# Designing a minibinder against a VapC family toxin

The target is a VapC family toxin from Sphingomonadales, part of a type II toxin-antitoxin system. Its binding site is mostly helical, with loops alongside, and mixes hydrophobic and charged side chains.

Target sequence, possibly a single domain: MILDSNVLIALFQQAQPKMFDRLAEWQALRTIHINLVIFAEVAPSFPAATELEAALDRLNILLTALTREDAFRAGQAFAEYRRRGGERTAILPDFLIGAQAEIRGWPLVTRDRKGFQSYFPGLQIIDPTED

Starting binder, 85 residues: SNKIMKSKILFQLSMLLVFVEKLIKKVTNEEVIKIFKELLFEIEKAMDIVQGDDPDFNPEELEELVRELMDKLEEYMKEFKKERR

In silico complex, binder last:
């Protein structure tokens, strides 16, 4: 499974016992992945890369490379977003996350179900705030 | 199975550890720092038990310990928040 940046940021900034329990249950059955996009978005929460890397290692969260296939799929999703009248230029990072998750068959843990499902219909979404 | 339970417990303890370590860096009150350092010690001790080959390993006891550590954290956070009022 892969965590959206906002989920990982919330994990590092707030004590939320129910979210800890939910993530622990999922982690017991699945490997948790992030990519360099997520790493970059979380980086402001840490004073140094080595501290972020140490936190990921303690949690057994794997930094998994984005591939050219992921990037191409994300570009196609972005083109469709633009074709539907989408104007946000900063949405491409989200499409990279969604593309990797779709291609790997990974559930994506995010609060933005609608934003991802519209462009990645085969993607399984898990909202950590829903039961 | 015990392997799945160890993985879950270790993940919960690891999340607690990361969270408390980050909190300590934001706190300037020495009494609060001491409380959080005591909590870190308890978390690390529990992690050693989970990762060790302790023949007395009991997943139910460790789950209860995790709940106790989470409850202590919530209590300490309530005291910390009261100081902000």

The structures here are computed, and every change in binding is a model's estimate of the interface rather than a measurement. The binder lays its first helix across the site, supported by its third. Each step makes one or more replacements in the template, meaning the best design so far.

1. Do F11W and Q12K, in the binder's first helix, outperform the starting design? Yes, they are predicted to bind better. Phenylalanine lies against the target's L23, A24, Q27, I32 and L59. Tryptophan gives up I32 but reaches target L11 and F20, and hydrogen-bonds to the L59 backbone. Lysine turns glutamine's hydrogen bond with target D21 into a salt bridge. Either replacement could be responsible, and both enter the template.

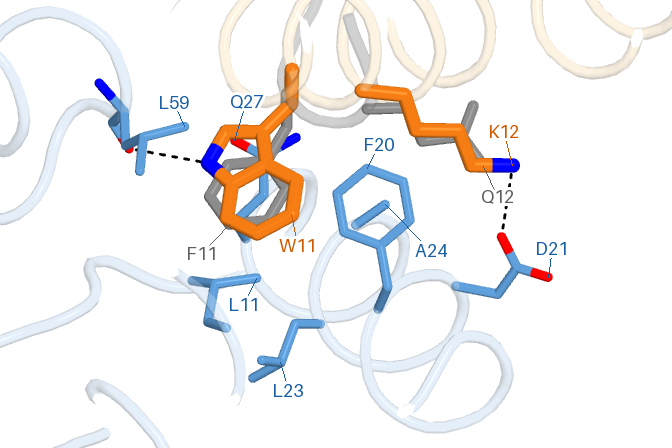
F11W and Q12K near target F20, D21, L23 and L59, with old side chains gray, new ones orange and target residues blue. The close-ups each come from a single predicted structure, whose polar contacts are dashed; a bond that most other predictions lack is treated as absent in the text.

2. Can you tell me whether W11T loses or gains affinity? It loses predicted affinity. Threonine still touches the target's L23, A24 and Q27, but not L11, F20 or L59, and the backbone hydrogen bond disappears. Binder S7 also loses its bonds to target Q27. Threonine seems too short to span this hydrophobic patch, so W11 stays.

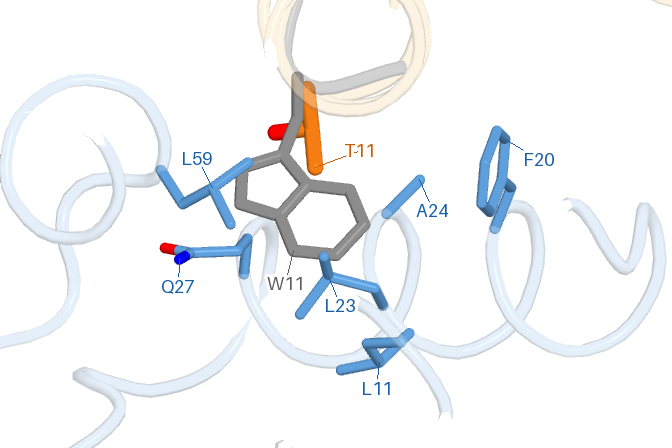
W11T beside target L11, F20, L23, A24, Q27 and L59.

3. Would W11M with K12N hurt the binder's grip? Yes, predicted binding is far weaker. The model cannot place this binder with confidence, so there are no new contacts to read. Methionine lacks tryptophan's ring and hydrogen-bond donor, and asparagine lacks the charge that pairs with target D21. Losing both may be too much, and the template stands.

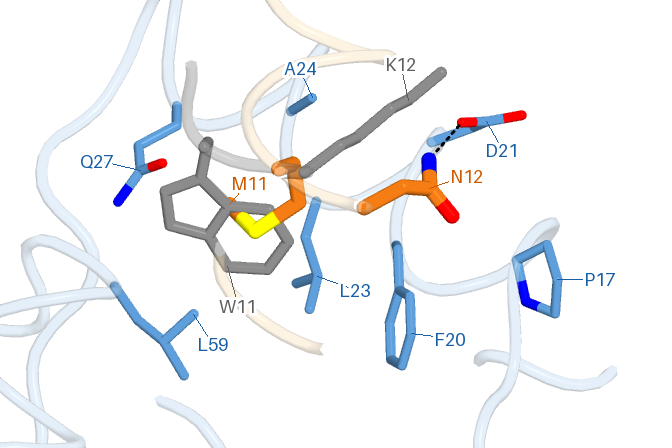
W11M and K12N with target F20, D21, L23, Q27 and L59.

4. Would you keep W11Y with E21D, or drop it? Drop it, as modelled binding suffers. Tyrosine preserves the hydrogen bond to the target's L59 backbone but misses L11 and F20. Further along the first helix, the shorter aspartate loses glutamate's salt bridge with target R58. We cannot separate the effects, but keeping that hydrogen bond evidently does not rescue the pair.

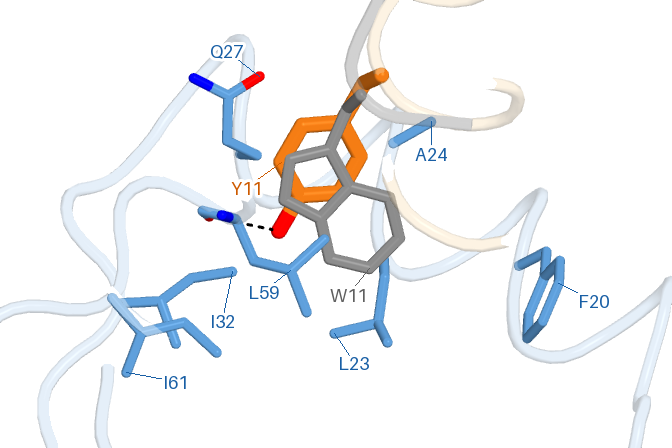
W11Y among target F20, L23, Q27, I32, L59 and I61.

5. Does W11T with M15L bind better than the template? No, it is predicted to underperform. Threonine again loses tryptophan's reach. One helical turn away, methionine touches the target's L11, F12, F20 and L59, whereas leucine trades L11 and F12 for L23. Since W11T already does worse alone, we learn only that leucine does not make up the loss.

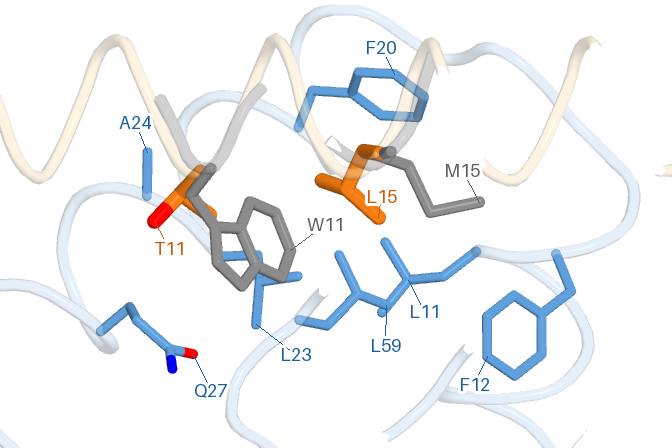
W11T and M15L near target L11, F12, F20, L23 and L59.

6. What about V18I with F19Q: is affinity lost or gained? The prediction is a gain. In mid-helix, isoleucine keeps valine's contacts with target F12 and A55 and extends to L59. Phenylalanine rests against target Q13 and Q14, while glutamine touches F12 and Q14 and hydrogen-bonds to the backbone of L11 and A15. Fuller packing or the new bonds may help, even though binder E21 loses its salt bridge. Both replacements join the template.

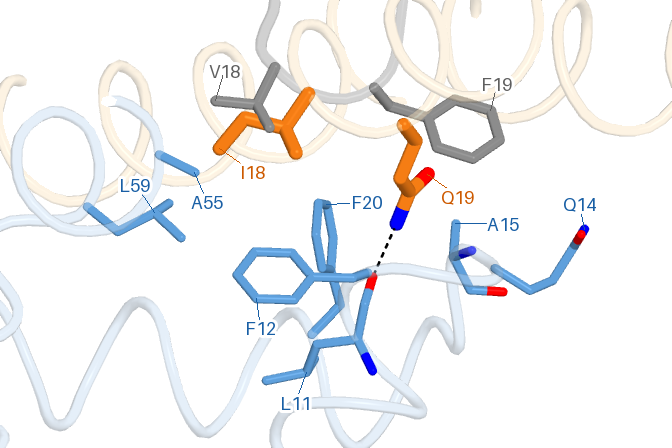
V18I and F19Q with target L11, F12, Q14, A15, A55 and L59.

7. Would S14N weaken the binder's hold? No, it is expected to improve it. Serine in the template merely rests against target R58. Asparagine keeps that contact and adds a hydrogen bond, probably because its longer amide side chain offers an acceptor within the arginine's reach. Here a single replacement earns the credit, and it is carried forward.

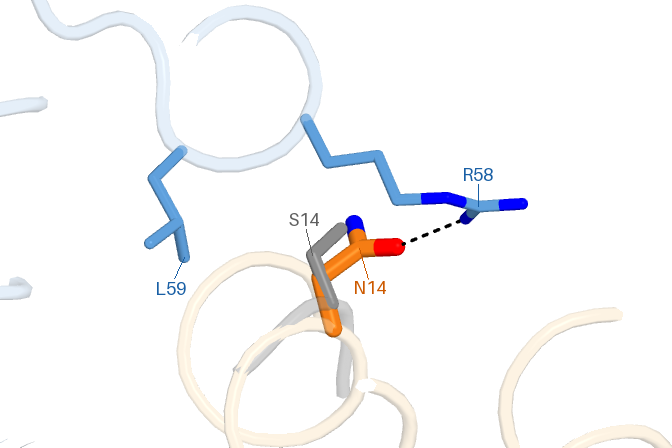
S14N next to target R58 and L59.

8. Should we keep or drop I18L with Q19I? Keep it, because computed binding improves. Leucine retains the target's A55, R58 and L59 but lets go of F12. Isoleucine at 19 gives up glutamine's backbone hydrogen bonds, stays against target F12 and Q14, and adds F20. Binder M77 also meets target Q14. Burying a hydrophobic side chain between the phenylalanines plausibly repays the lost bonds, and this pair becomes the template.

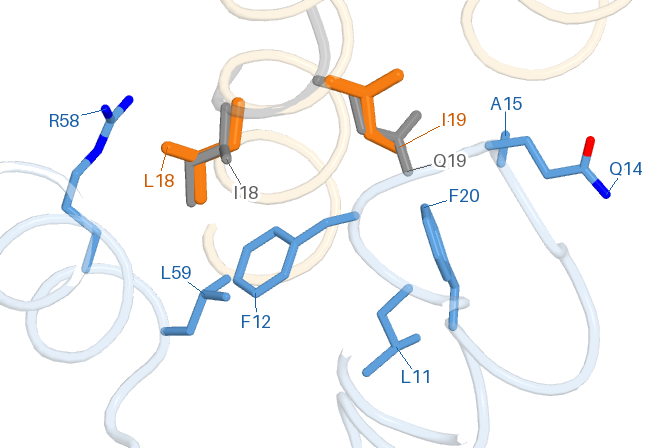
I18L and Q19I near target F12, Q14, F20, R58 and L59.

9. Does the reversal I19Q, on its own, outperform the template? No, its predicted binding is worse. Glutamine hydrogen-bonds to the target's L11 backbone and touches Q14, but leaves F12 and F20. Binder N14 also loses its bond to target R58. This isolates position 19: in this setting, isoleucine's hydrophobic packing appears to be worth more than a polar link. I19 stays.

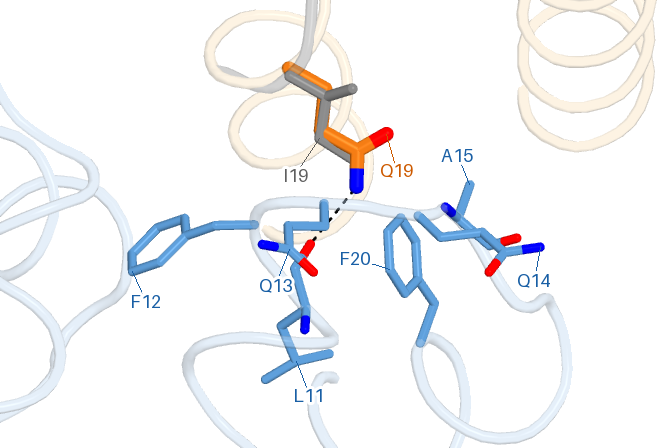
I19Q beside target L11, F12, Q14 and F20.

10. Who can say whether I19Q with K22L loses or gains affinity? In the model, it loses. Glutamine bonds to the backbone of target L11 and Q14 but misses F20. Leucine at 22 swaps lysine's hydrogen bond to the target's S45 backbone for contact with F46. I19Q could explain the decline by itself, so leucine's effect is unclear, and neither is kept.

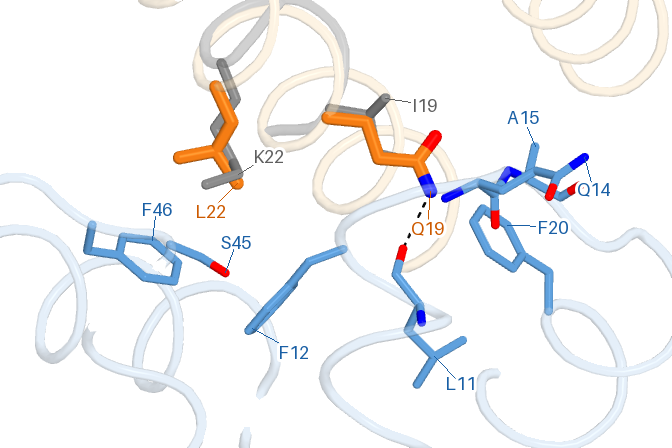
I19Q and K22L with target F12, Q14, F20, S45 and F46.

11. Would M15L with I19Q loosen the grip? Yes, weaker binding is predicted. Leucine keeps the target's L11, F20 and L59 but loses F12, and binder N14 again drops its bond to target R58. This time glutamine touches both target F12 and F20, so its drawback may lie in burying a polar group rather than simply in reach. The template is unchanged.

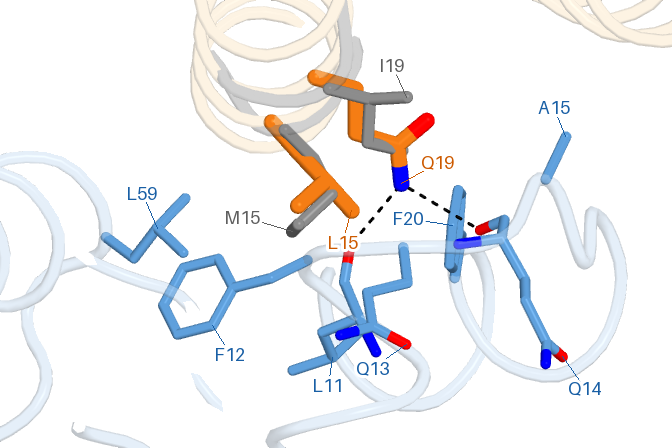
M15L and I19Q among target L11, F12, Q14, F20 and L59.

12. Is M47L, in the binder's second helix, one to keep or drop? Drop it, since predicted binding suffers. Neither side chain makes a lasting contact with the target. Binder K12 shifts its packing from target F20 to D21, but the contacts do not really explain this result.

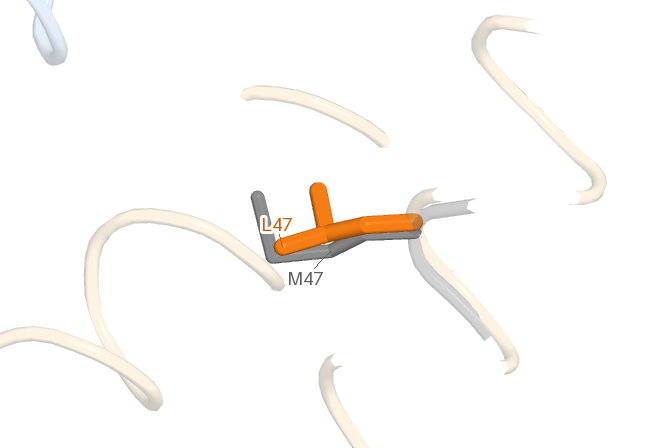
M47L, with no target residue close enough to be drawn.

13. Does L18I with R67Y outperform the template? Yes, according to the prediction. Isoleucine regains target F12 while holding A55, R58 and L59. In the third helix, arginine's salt bridge to target D21 gives way to a tyrosine that hydrogen-bonds to D21 and lies against P17. An aromatic ring suits a proline's surface, and binder K12 already supplies a positive charge for D21. Either replacement may drive the gain, and both are carried forward.

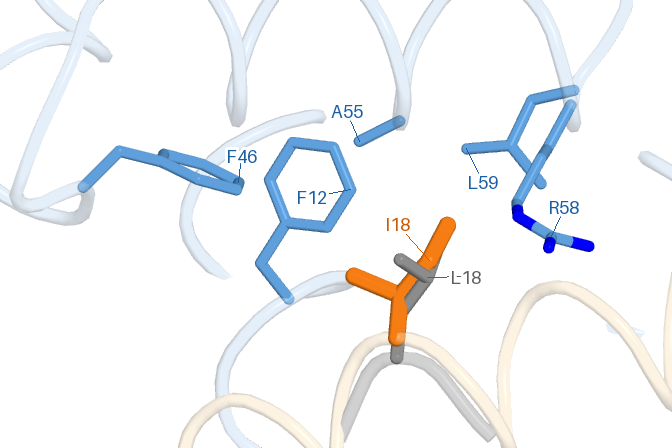
L18I near target F12, F46, A55, R58 and L59.

14. Tell me, does K22I with K25H lose or gain affinity? Neither, as the two designs are predicted to bind about equally. Isoleucine forfeits the bond to the target's S45 backbone, keeps F46 and adds F12. Histidine exchanges the salt bridge with target E51 for a hydrogen bond and touches P47. New packing may offset the weaker polar links, and the template keeps its lysines.

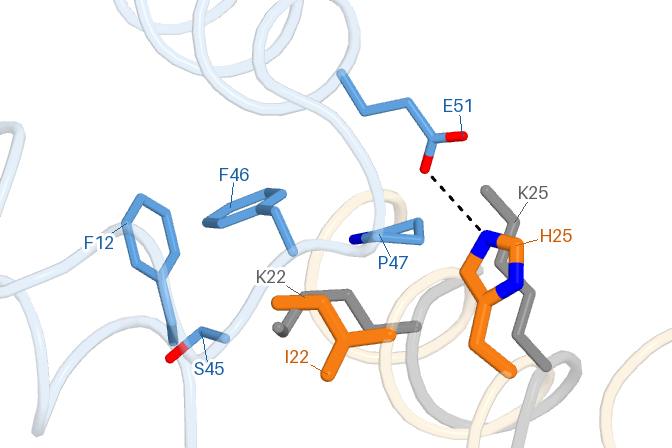
K22I and K25H with target F12, S45, F46, P47 and E51.

15. Would I4V with M70Q hurt binding? Yes, it is expected to. At the start of the first helix, isoleucine and valine alike only graze target A28. In the third helix, methionine covers the target's A15, P17 and F20, whereas glutamine just brushes the last two. Lost hydrophobic cover is the likelier cause, though it is not tested alone. The template stands.

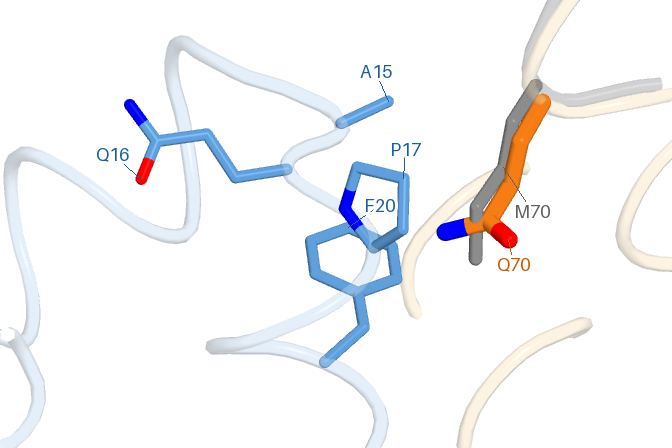
M70Q beside target A15, Q16, P17 and F20.

16. Would you keep K22Y with L73K? No, drop it, for predicted binding falls sharply. Tyrosine loses lysine's bond to the target's S45 backbone and its contact with F46, only skimming S45. In the third helix, lysine bonds to target Q14, where leucine had been grazing A15. Binder L17, I19 and M70 lose contact with target R58, F20 and A15 respectively. The pair may unsettle how the helices sit, but we cannot blame either alone.

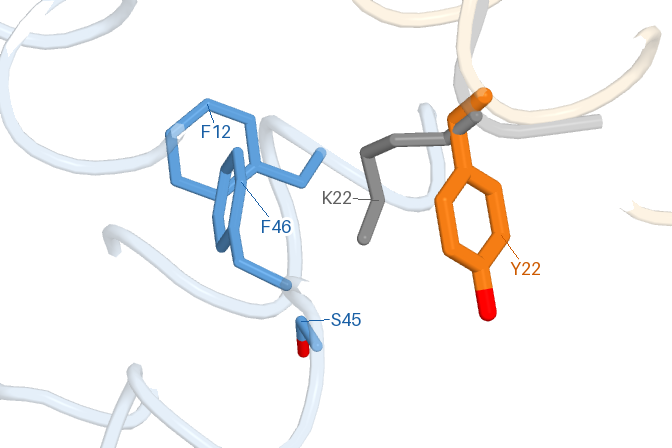
K22Y near target F12, S45 and F46.

The best design is the template from step 13, carrying F11W, Q12K, S14N, V18I, F19I and R67Y. Its modelled interface is confident, and it is predicted to bind far better than the starting design.

Final sequence: SNKIMKSKILWKLNMLLIIVEKLIKKVTNEEVIKIFKELLFEIEKAMDIVQGDDPDFNPEELEELVYELMDKLEEYMKEFKKERR

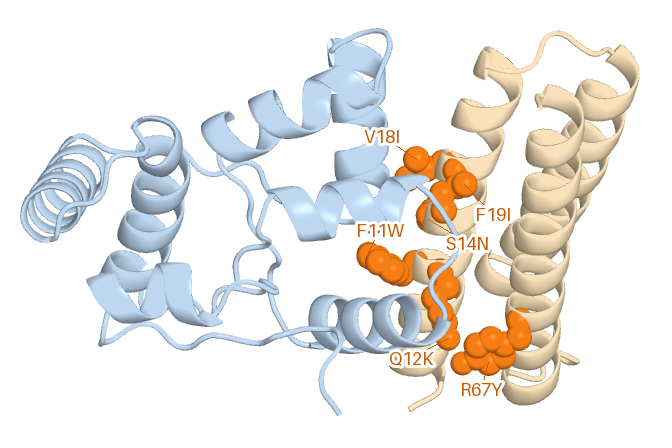
The final complex, with the target pale blue, the binder pale orange and side chains that differ from the start as orange spheres.

So what does this target want? The predictions favor a helix that covers its L11, F12, F20, L23 and L59 with hydrophobic side chains. That means tryptophan at binder position 11, which also bonds to the target's L59 backbone, methionine at 15 and isoleucine at 18 and 19. Single replacements support the choices at 11 and 19, while those at 15 and 18 rest on paired changes.

Around that core, the predictions favor asparagine at binder position 14 for target R58 and, less directly, lysine at 12 for target D21. From the third helix, tyrosine at 67 and methionine at 70 cover target P17 and its neighbors. Lysines at 22 and 25 serve the target's S45 and E51, though isoleucine and histidine together do about as well.

The predictions argue against a smaller side chain at 11, glutamine in place of isoleucine at 19, and the pairings of M70Q with I4V and K22Y with L73K. Even away from the interface, they favor leaving the binder's M47 as it is over changing it to leucine.